# Designing a minibinder against the toxin RelE

The target is the addiction module toxin RelE from Cyclobacteriaceae.

Target sequence: MKVNVQLSKEAENDVLESFRWYESAKKGLGDEFLERLDFALNVIGENPVAYSFRYKKLVRAYPMNQFPFLILYIVKEGFVDVISIFHTSQNPKVWKKRI

Starting binder: MRRLSRAERRRLRRVRRASRRLRRRLIELPPEGDRGAFVEEVRREYGEELASRIARLLGGPRPRTPMERLRARAAILREIDRVLRRQ

Computed backbone of the complex, before any changes:
Amino acid sequence: MKVNVQLSKEAENDVLESFRWYESAKKGLGDEFLERLDFALNVIGENPVAYSFRYKKLVRAYPMNQFPFLILYIVKEGFVDVISIFHTSQNPKVWKKRI
Amino acid sequence: MRRLSRAERRRLRRVRRASRRLRRRLIELPPEGDRGAFVEEVRREYGEELASRIARLLGGPRPRTPMERLRARAAILREIDRVLRRQ
């Protein structure tokens, strides 16, 4: 049984910004990024509590394969709220201000 | 072989800014929102070719999952970058 996974507007912007960057670096690499994201969101939906807290027993982090990103999410009533697709070289303030 | 001129670098920066603006507008467009108004804004600001391509991409069935929505929006962004870089 899979929990519904949703992205905030900010997380969606993170995805599309990363997609554009990877596509500009190499044709097709943005599509690969989306495939790894799709896989990750499915895994998170299957067991949302399997991944460790990154912040205050609230925000959990899933490390993406192949790409240096963390999927930061909160488990809510009946769904998962993805709040950030976070590049590990960025300042964590980027997503902490979205809570 | 060919280095980017300062004029070409300036043009690419303008394209990147336009692409970011359109991405933001696209994300803020609600699922049931007026896609026609967005397409007309694109036509007015960026021309018929881009507007027509975006209209075709938006004309299909509305996405039902978050990933379907992201893939649809990514396809639009790819066209925005592709067309604007040619201009």
């Amino acid at each position: 049984m899979k929990v519904n996974v949703q992205l905030s507007k900010e997380a969606e912007n993170d995805v599309l910004e990363s997609f554009r960057w990877y596509e500009s670096a190499k044709k097709g690499l943005g599509d690969e990024f989306l495939e790894r994201l799709d896989f990750a969101l499915n895994v998170i939906g299957e067991n949302p509590v399997a991944y460790s807290f990154r912040y205050k027993k609230l925000v959990r982090a899933y490390p993406m394969n192949q790409f240096p990103f963390l999927i930061l999410y909160i488990v809510k009533e009946g769904f998962v709220d993805v709040i950030s697709i976070f590049h590990t070289s960025q300042n964590p303030k980027v997503w902490k201000k979205r809570i | 072989m060919r280095r980017l001129s300062r004029a070409e670098r300036r043009r690419l920066r303008r394209v990147r800014r336009a692409s970011r603006r359109l991405r933001r507008r696209l994300i803020e467009l609600p699922p049931e929102g007026d896609r026609g108004a967005f397409v007309e804004e694109v036509r007015r600001e960026y021309g018929e070719e881009l507007a027509s391509r975006i209209a075709r991409l938006l004309g299909g069935p509305r996405p039902r999952t978050p990933m379907e929505r992201l893939r649809a929006r990514a396809a639009i962004l790819r066209e925005i970058d592709r067309v604007l870089r040619r201009q």

All structures here are computed, as is every verdict on whether a change helps, harms or preserves binding; nothing is measured.

## 1. What do R71->M and L77->W do to the starting binder?

Predicted affinity is far lower. On binder helix 4, R71 forms a salt bridge with target D38, and L77 rests against target L16. Methionine cannot supply the charge and tryptophan may be too bulky, but the variant has no reliable modelled placement to confirm either idea.

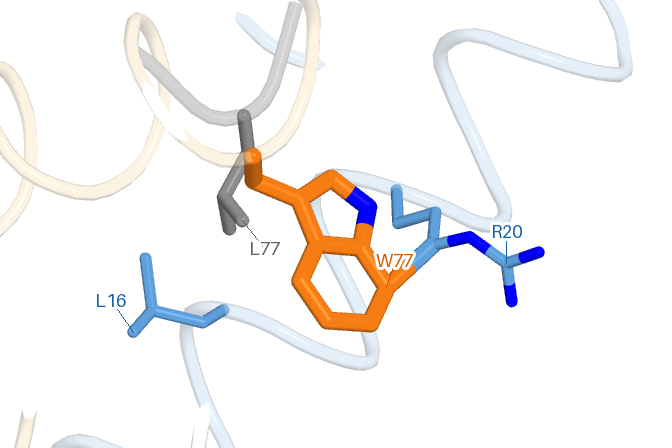
L77->W near target L16 and R20, with the old side chain gray, the new one orange and target residues blue. Throughout, dashed lines are the polar contacts of just the one model drawn; only those that persist from model to model count as bonds in the text.

## 2. How does the binder fare with R23->W and E28->R?

It comes out behind in the prediction. On binder helix 1, R23 hydrogen-bonds to target N13 and lies against L16 and E17, while E28 grazes target K9. Neither replacement keeps a steady contact, and binder I27 loses target K9, E12 and L16, suggesting that this helix sits less snugly.

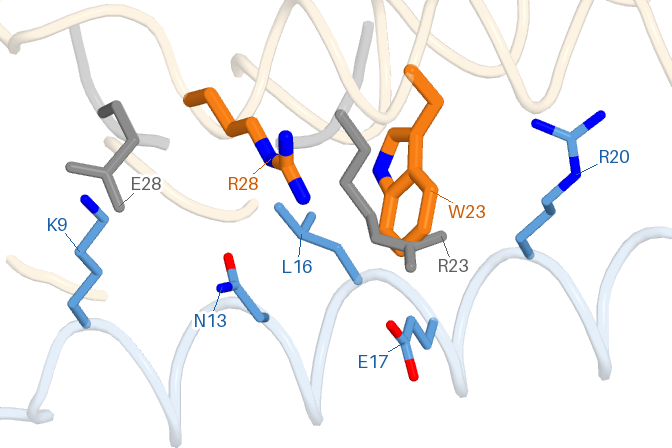
R23->W and E28->R with target K9, N13, L16, E17 and R20.

## 3. What happens with R71->D and R78->K?

Predicted affinity falls sharply. Aspartate at binder position 71 gives up the bridge to target D38 and probably repels it. Nearby on helix 4, R78 bridges target E23 and D31; lysine touches target F19 but keeps only the D31 bridge. The acidic patch thus loses positive partners.

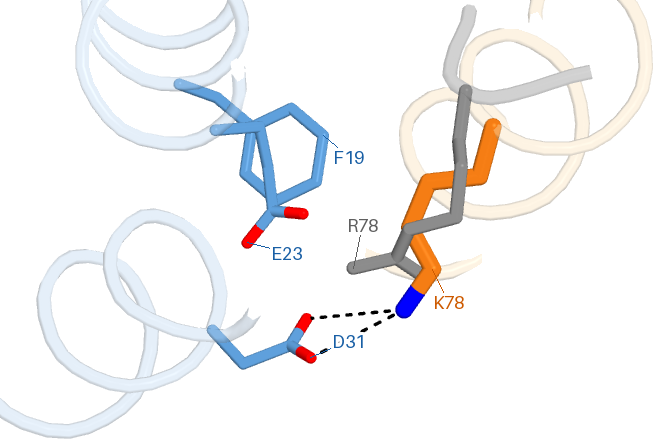
R78->K with target F19, E23 and D31.

## 4. And R71->I with R78->H?

The design finishes far behind in the prediction, with no dependable bound structure. Isoleucine is uncharged and histidine mostly so, which would likely forfeit the bridges to target D38, E23 and D31.

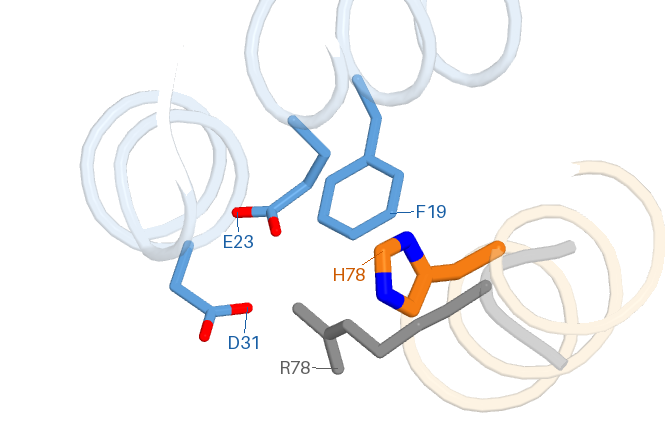
R78->H with target F19, E23 and D31.

## 5. What comes of L70->Q, R73->S and R85->P?

Predicted affinity is much lower. Binder L70 nestles among target L7, E12, V15 and L16; glutamine loses L16 and brings a polar group into largely greasy surroundings. Serine drops binder R73's bridge to target E12. Proline removes a positive charge near target R20 but may disturb the end of helix 4. The blame cannot be divided.

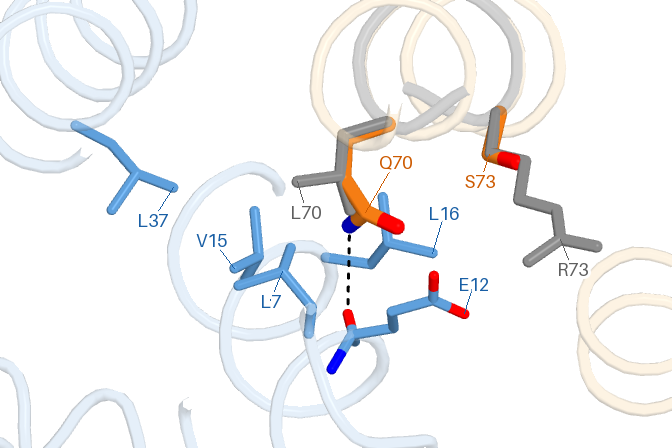
L70->Q and R73->S with target L7, E12, V15, L16 and L37.

## 6. How do M67->R and R78->N turn out?

They put the design far behind in the prediction, and its placement is uncertain. Binder M67 lies against target L34, L37, D38 and L41, a leucine-rich patch that probably suits arginine poorly. Asparagine cannot reproduce binder R78's salt bridges.

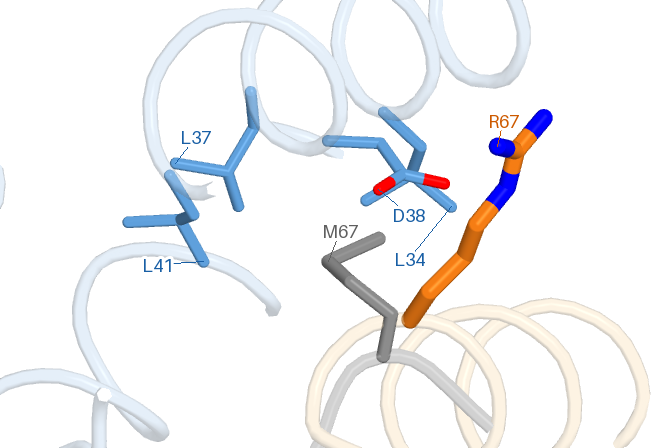
M67->R, laid onto the earlier design's pose, with target L34, L37, D38 and L41.

## 7. What follows from S19->Y, R23->Y, I27->V and P66->R?

A large drop in predicted affinity follows. On binder helix 1, Y19 finds no steady partner, Y23 retains only target L16, and the shorter V27 loses isoleucine's hold on target K9, E12, N13 and L16. Binder R66 reaches target L7, but helix 4's bridges from R69 to target E12 and from R71 to target D38 vanish.

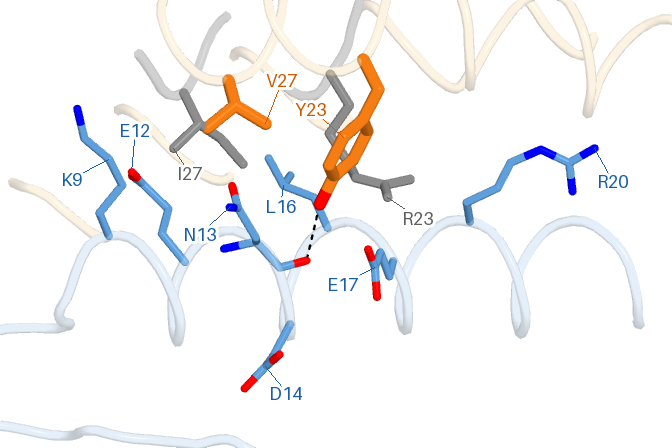
R23->Y and I27->V with target K9, E12, N13, D14, L16, E17 and R20.

## 8. What about S19->Y with E32->G?

Predicted affinity is higher, and both changes enter the running best. Binder S19 only brushes target R20, whereas tyrosine lies against it, and binder D81 now forms a salt bridge with the same arginine. An aromatic ring is a good partner for arginine, which may explain the gain. The binder's loop position 32 has no steady target contact, though an indirect effect remains possible.

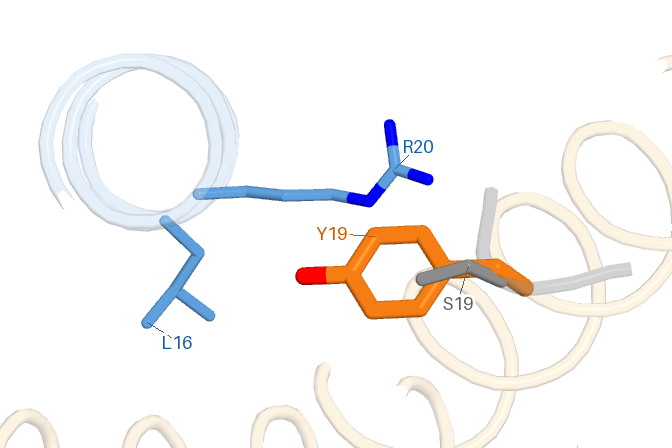
S19->Y with target L16 and R20.

## 9. Where do P31->D, R73->M and D81->L leave the design?

Predicted affinity is about the same, so the running best stands. Binder M73 keeps target L16 but loses the bridge to E12, and binder L81 trades the bridge to target R20 for nonpolar contact. Binder Y19 gains a hydrogen bond to target L16's backbone, while loop position 31 stays out of contact. Gains and losses may cancel.

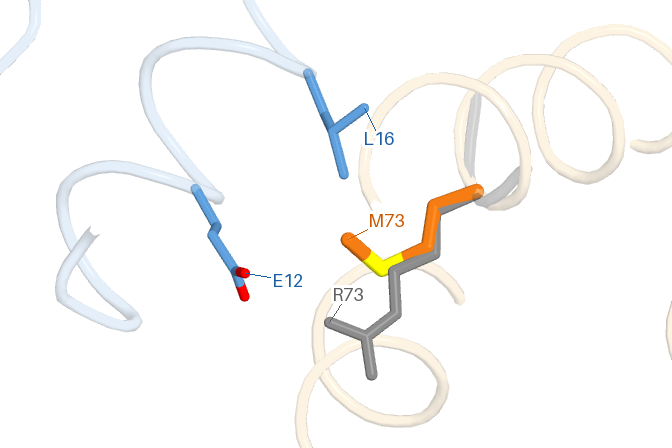
R73->M with target E12 and L16.

## 10. What if P31->D and R73->M come with R35->Y and I80->V?

This design comes out ahead in the prediction, and all four changes are kept. Only M73 steadily touches the target, again at L16. Binder R69 settles against target E12, while binder L70 loses target L16. These contacts do not explain the gain, but the bridge from position 73 appears dispensable.

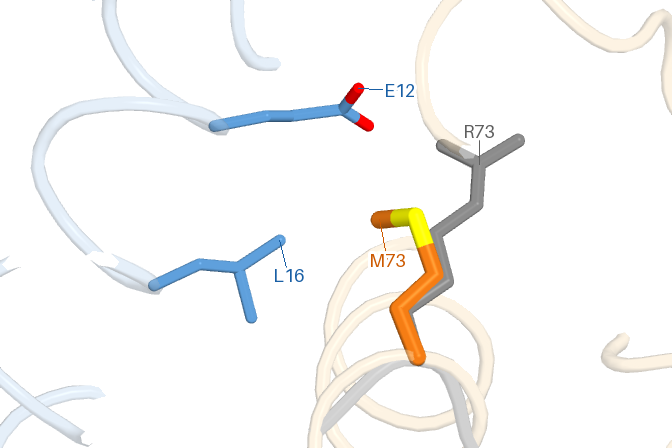
R73->M with target E12 and L16.

## 11. What is the effect of L70->R, M73->N, A74->V and R85->D?

Predicted affinity is lower. Binder R70 bridges target E12 but loses V15, and binder R69 loses E12, so the new arginine may merely displace an existing partner. Binder N73 and V74 still touch target L16 and F19 respectively, and binder D85 makes no steady contact.

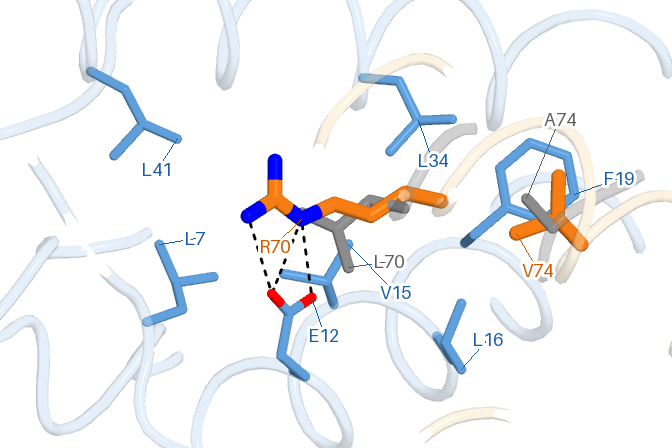
L70->R and A74->V with target L7, E12, V15, L16, F19, L34 and L41.

## 12. How does the design respond to P66->A and L77->S?

It falls far behind in the prediction. Like proline, binder A66 only skims target V5 and L7. Binder S77 gains a hydrogen bond to target R20 but leaves L16. That lost nonpolar contact is the likelier cause, although alanine could also alter helix 4.

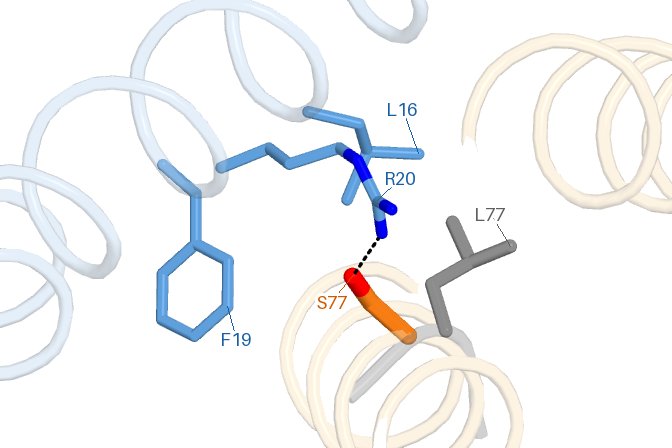
L77->S with target L16, F19 and R20.

## 13. What do R23->D, M73->P and D81->N bring?

They bring far lower predicted affinity and no trustworthy bound structure. Binder D23 could repel target E17, proline could kink helix 4 beside target L16, and binder N81 lacks the charge to bridge target R20.

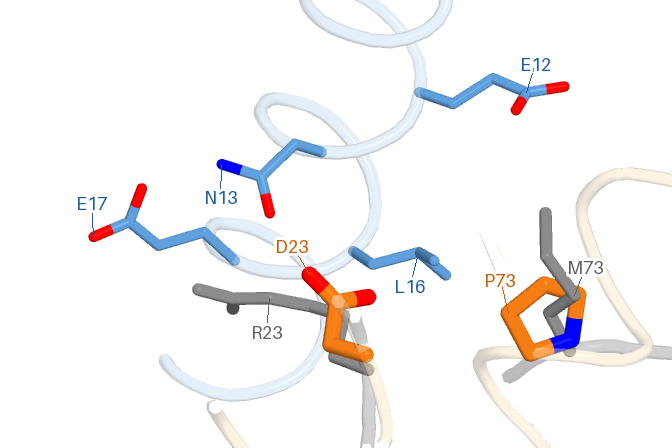
R23->D and M73->P, laid onto the earlier design's pose, with target E12, N13, L16 and E17.

## 14. What results from I27->D, M73->Y and L77->V?

The prediction puts this design far behind. Binder D27 bridges target K9 but abandons isoleucine's contacts with E12, N13 and L16, probably a poor trade. Binder Y73 and V77 both keep target L16, with V77 also reaching F19 and R20, yet binder D81's bridge to target R20 breaks.

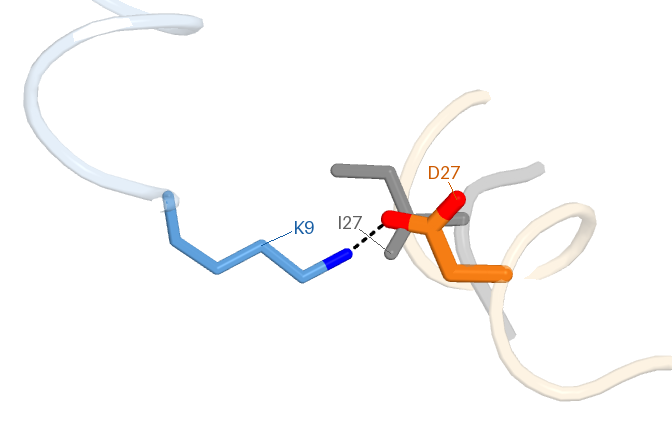
I27->D, with the old binder laid onto the new pose, beside target K9.

## 15. How do P66->Y and R69->H play out?

Predicted affinity is much lower. Binder Y66 meets target L7 and hydrogen-bonds to E12, but H69 loses arginine's bridge to E12. Binder L70 also loses target L7 and V15, and binder M67 loses target L41, suggesting that the start of helix 4 is unseated.

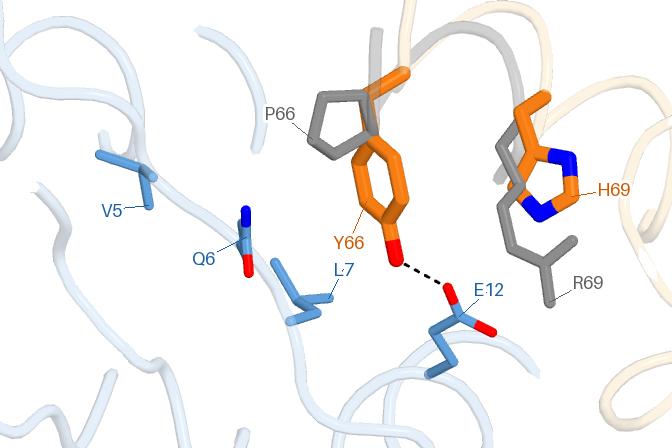
P66->Y and R69->H with target V5, Q6, L7 and E12.

## 16. What happens with L12->A, R23->A and D81->L?

The design comes out ahead in the prediction, and all three changes are kept. Binder A23 gives up target N13 and E17 but retains L16, and binder L81 lies along target R20 without a salt bridge. Binder Y19 now leans on target L16 and hydrogen-bonds to its backbone, perhaps using room freed by alanine. Binder position 12 makes no steady contact, and no change can be credited alone.

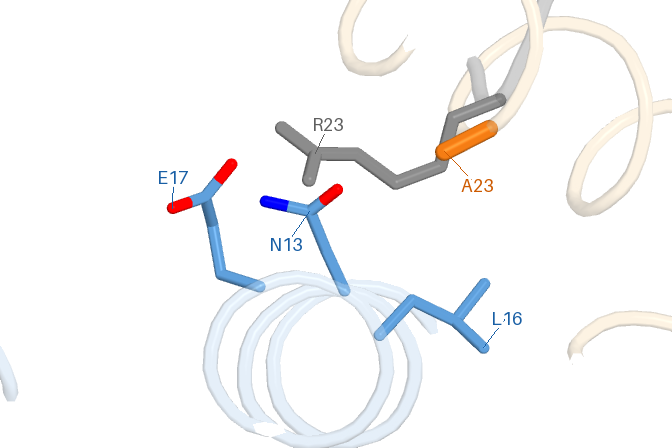
R23->A with target N13, L16 and E17.

## What does this target want from a binder?

Design 16 is the overall best, with far higher predicted affinity than the start and a confidently modelled interface. It carries L12->A, S19->Y, R23->A, P31->D, E32->G, R35->Y, R73->M, I80->V and D81->L.

Final binder: MRRLSRAERRRARRVRRAYRRLARRLIELPDGGDYGAFVEEVRREYGEELASRIARLLGGPRPRTPMERLRAMAAILREVLRVLRRQ

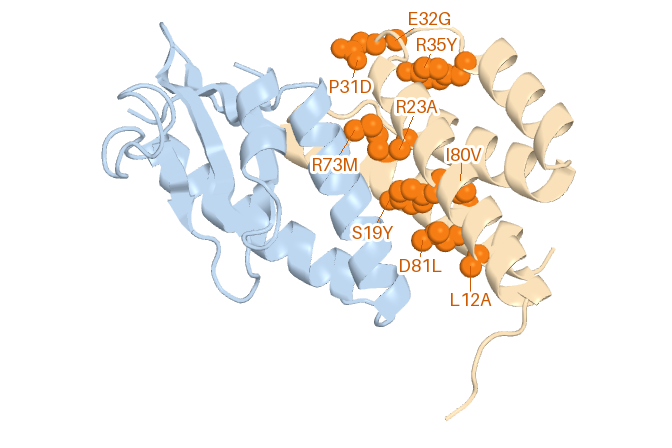
The whole final complex, with the target pale blue, the binder pale orange and side chains that differ from the start as orange spheres.

Since changes always come in groups, these preferences are inferences. The predictions favor nonpolar side chains at the centre: binder M67 on the target's L34, L37 and L41, L70 on its L7 and V15, and A74 on its F19. Binder A23, I27, M73 and L77 surround target L16, while binder Y19 and L81 flank target R20.

Around this core, the predictions favor arginines facing the target's acids: binder R69 for E12, R71 for D38, and R78 for E23 and D31. They disfavor replacing those arginines, putting polar or charged groups at binder positions 27, 67, 70 or 77, aromatics or aspartate at 23, and proline within helix 4. A new salt bridge or hydrogen bond does not appear to repay the loss of central nonpolar contact.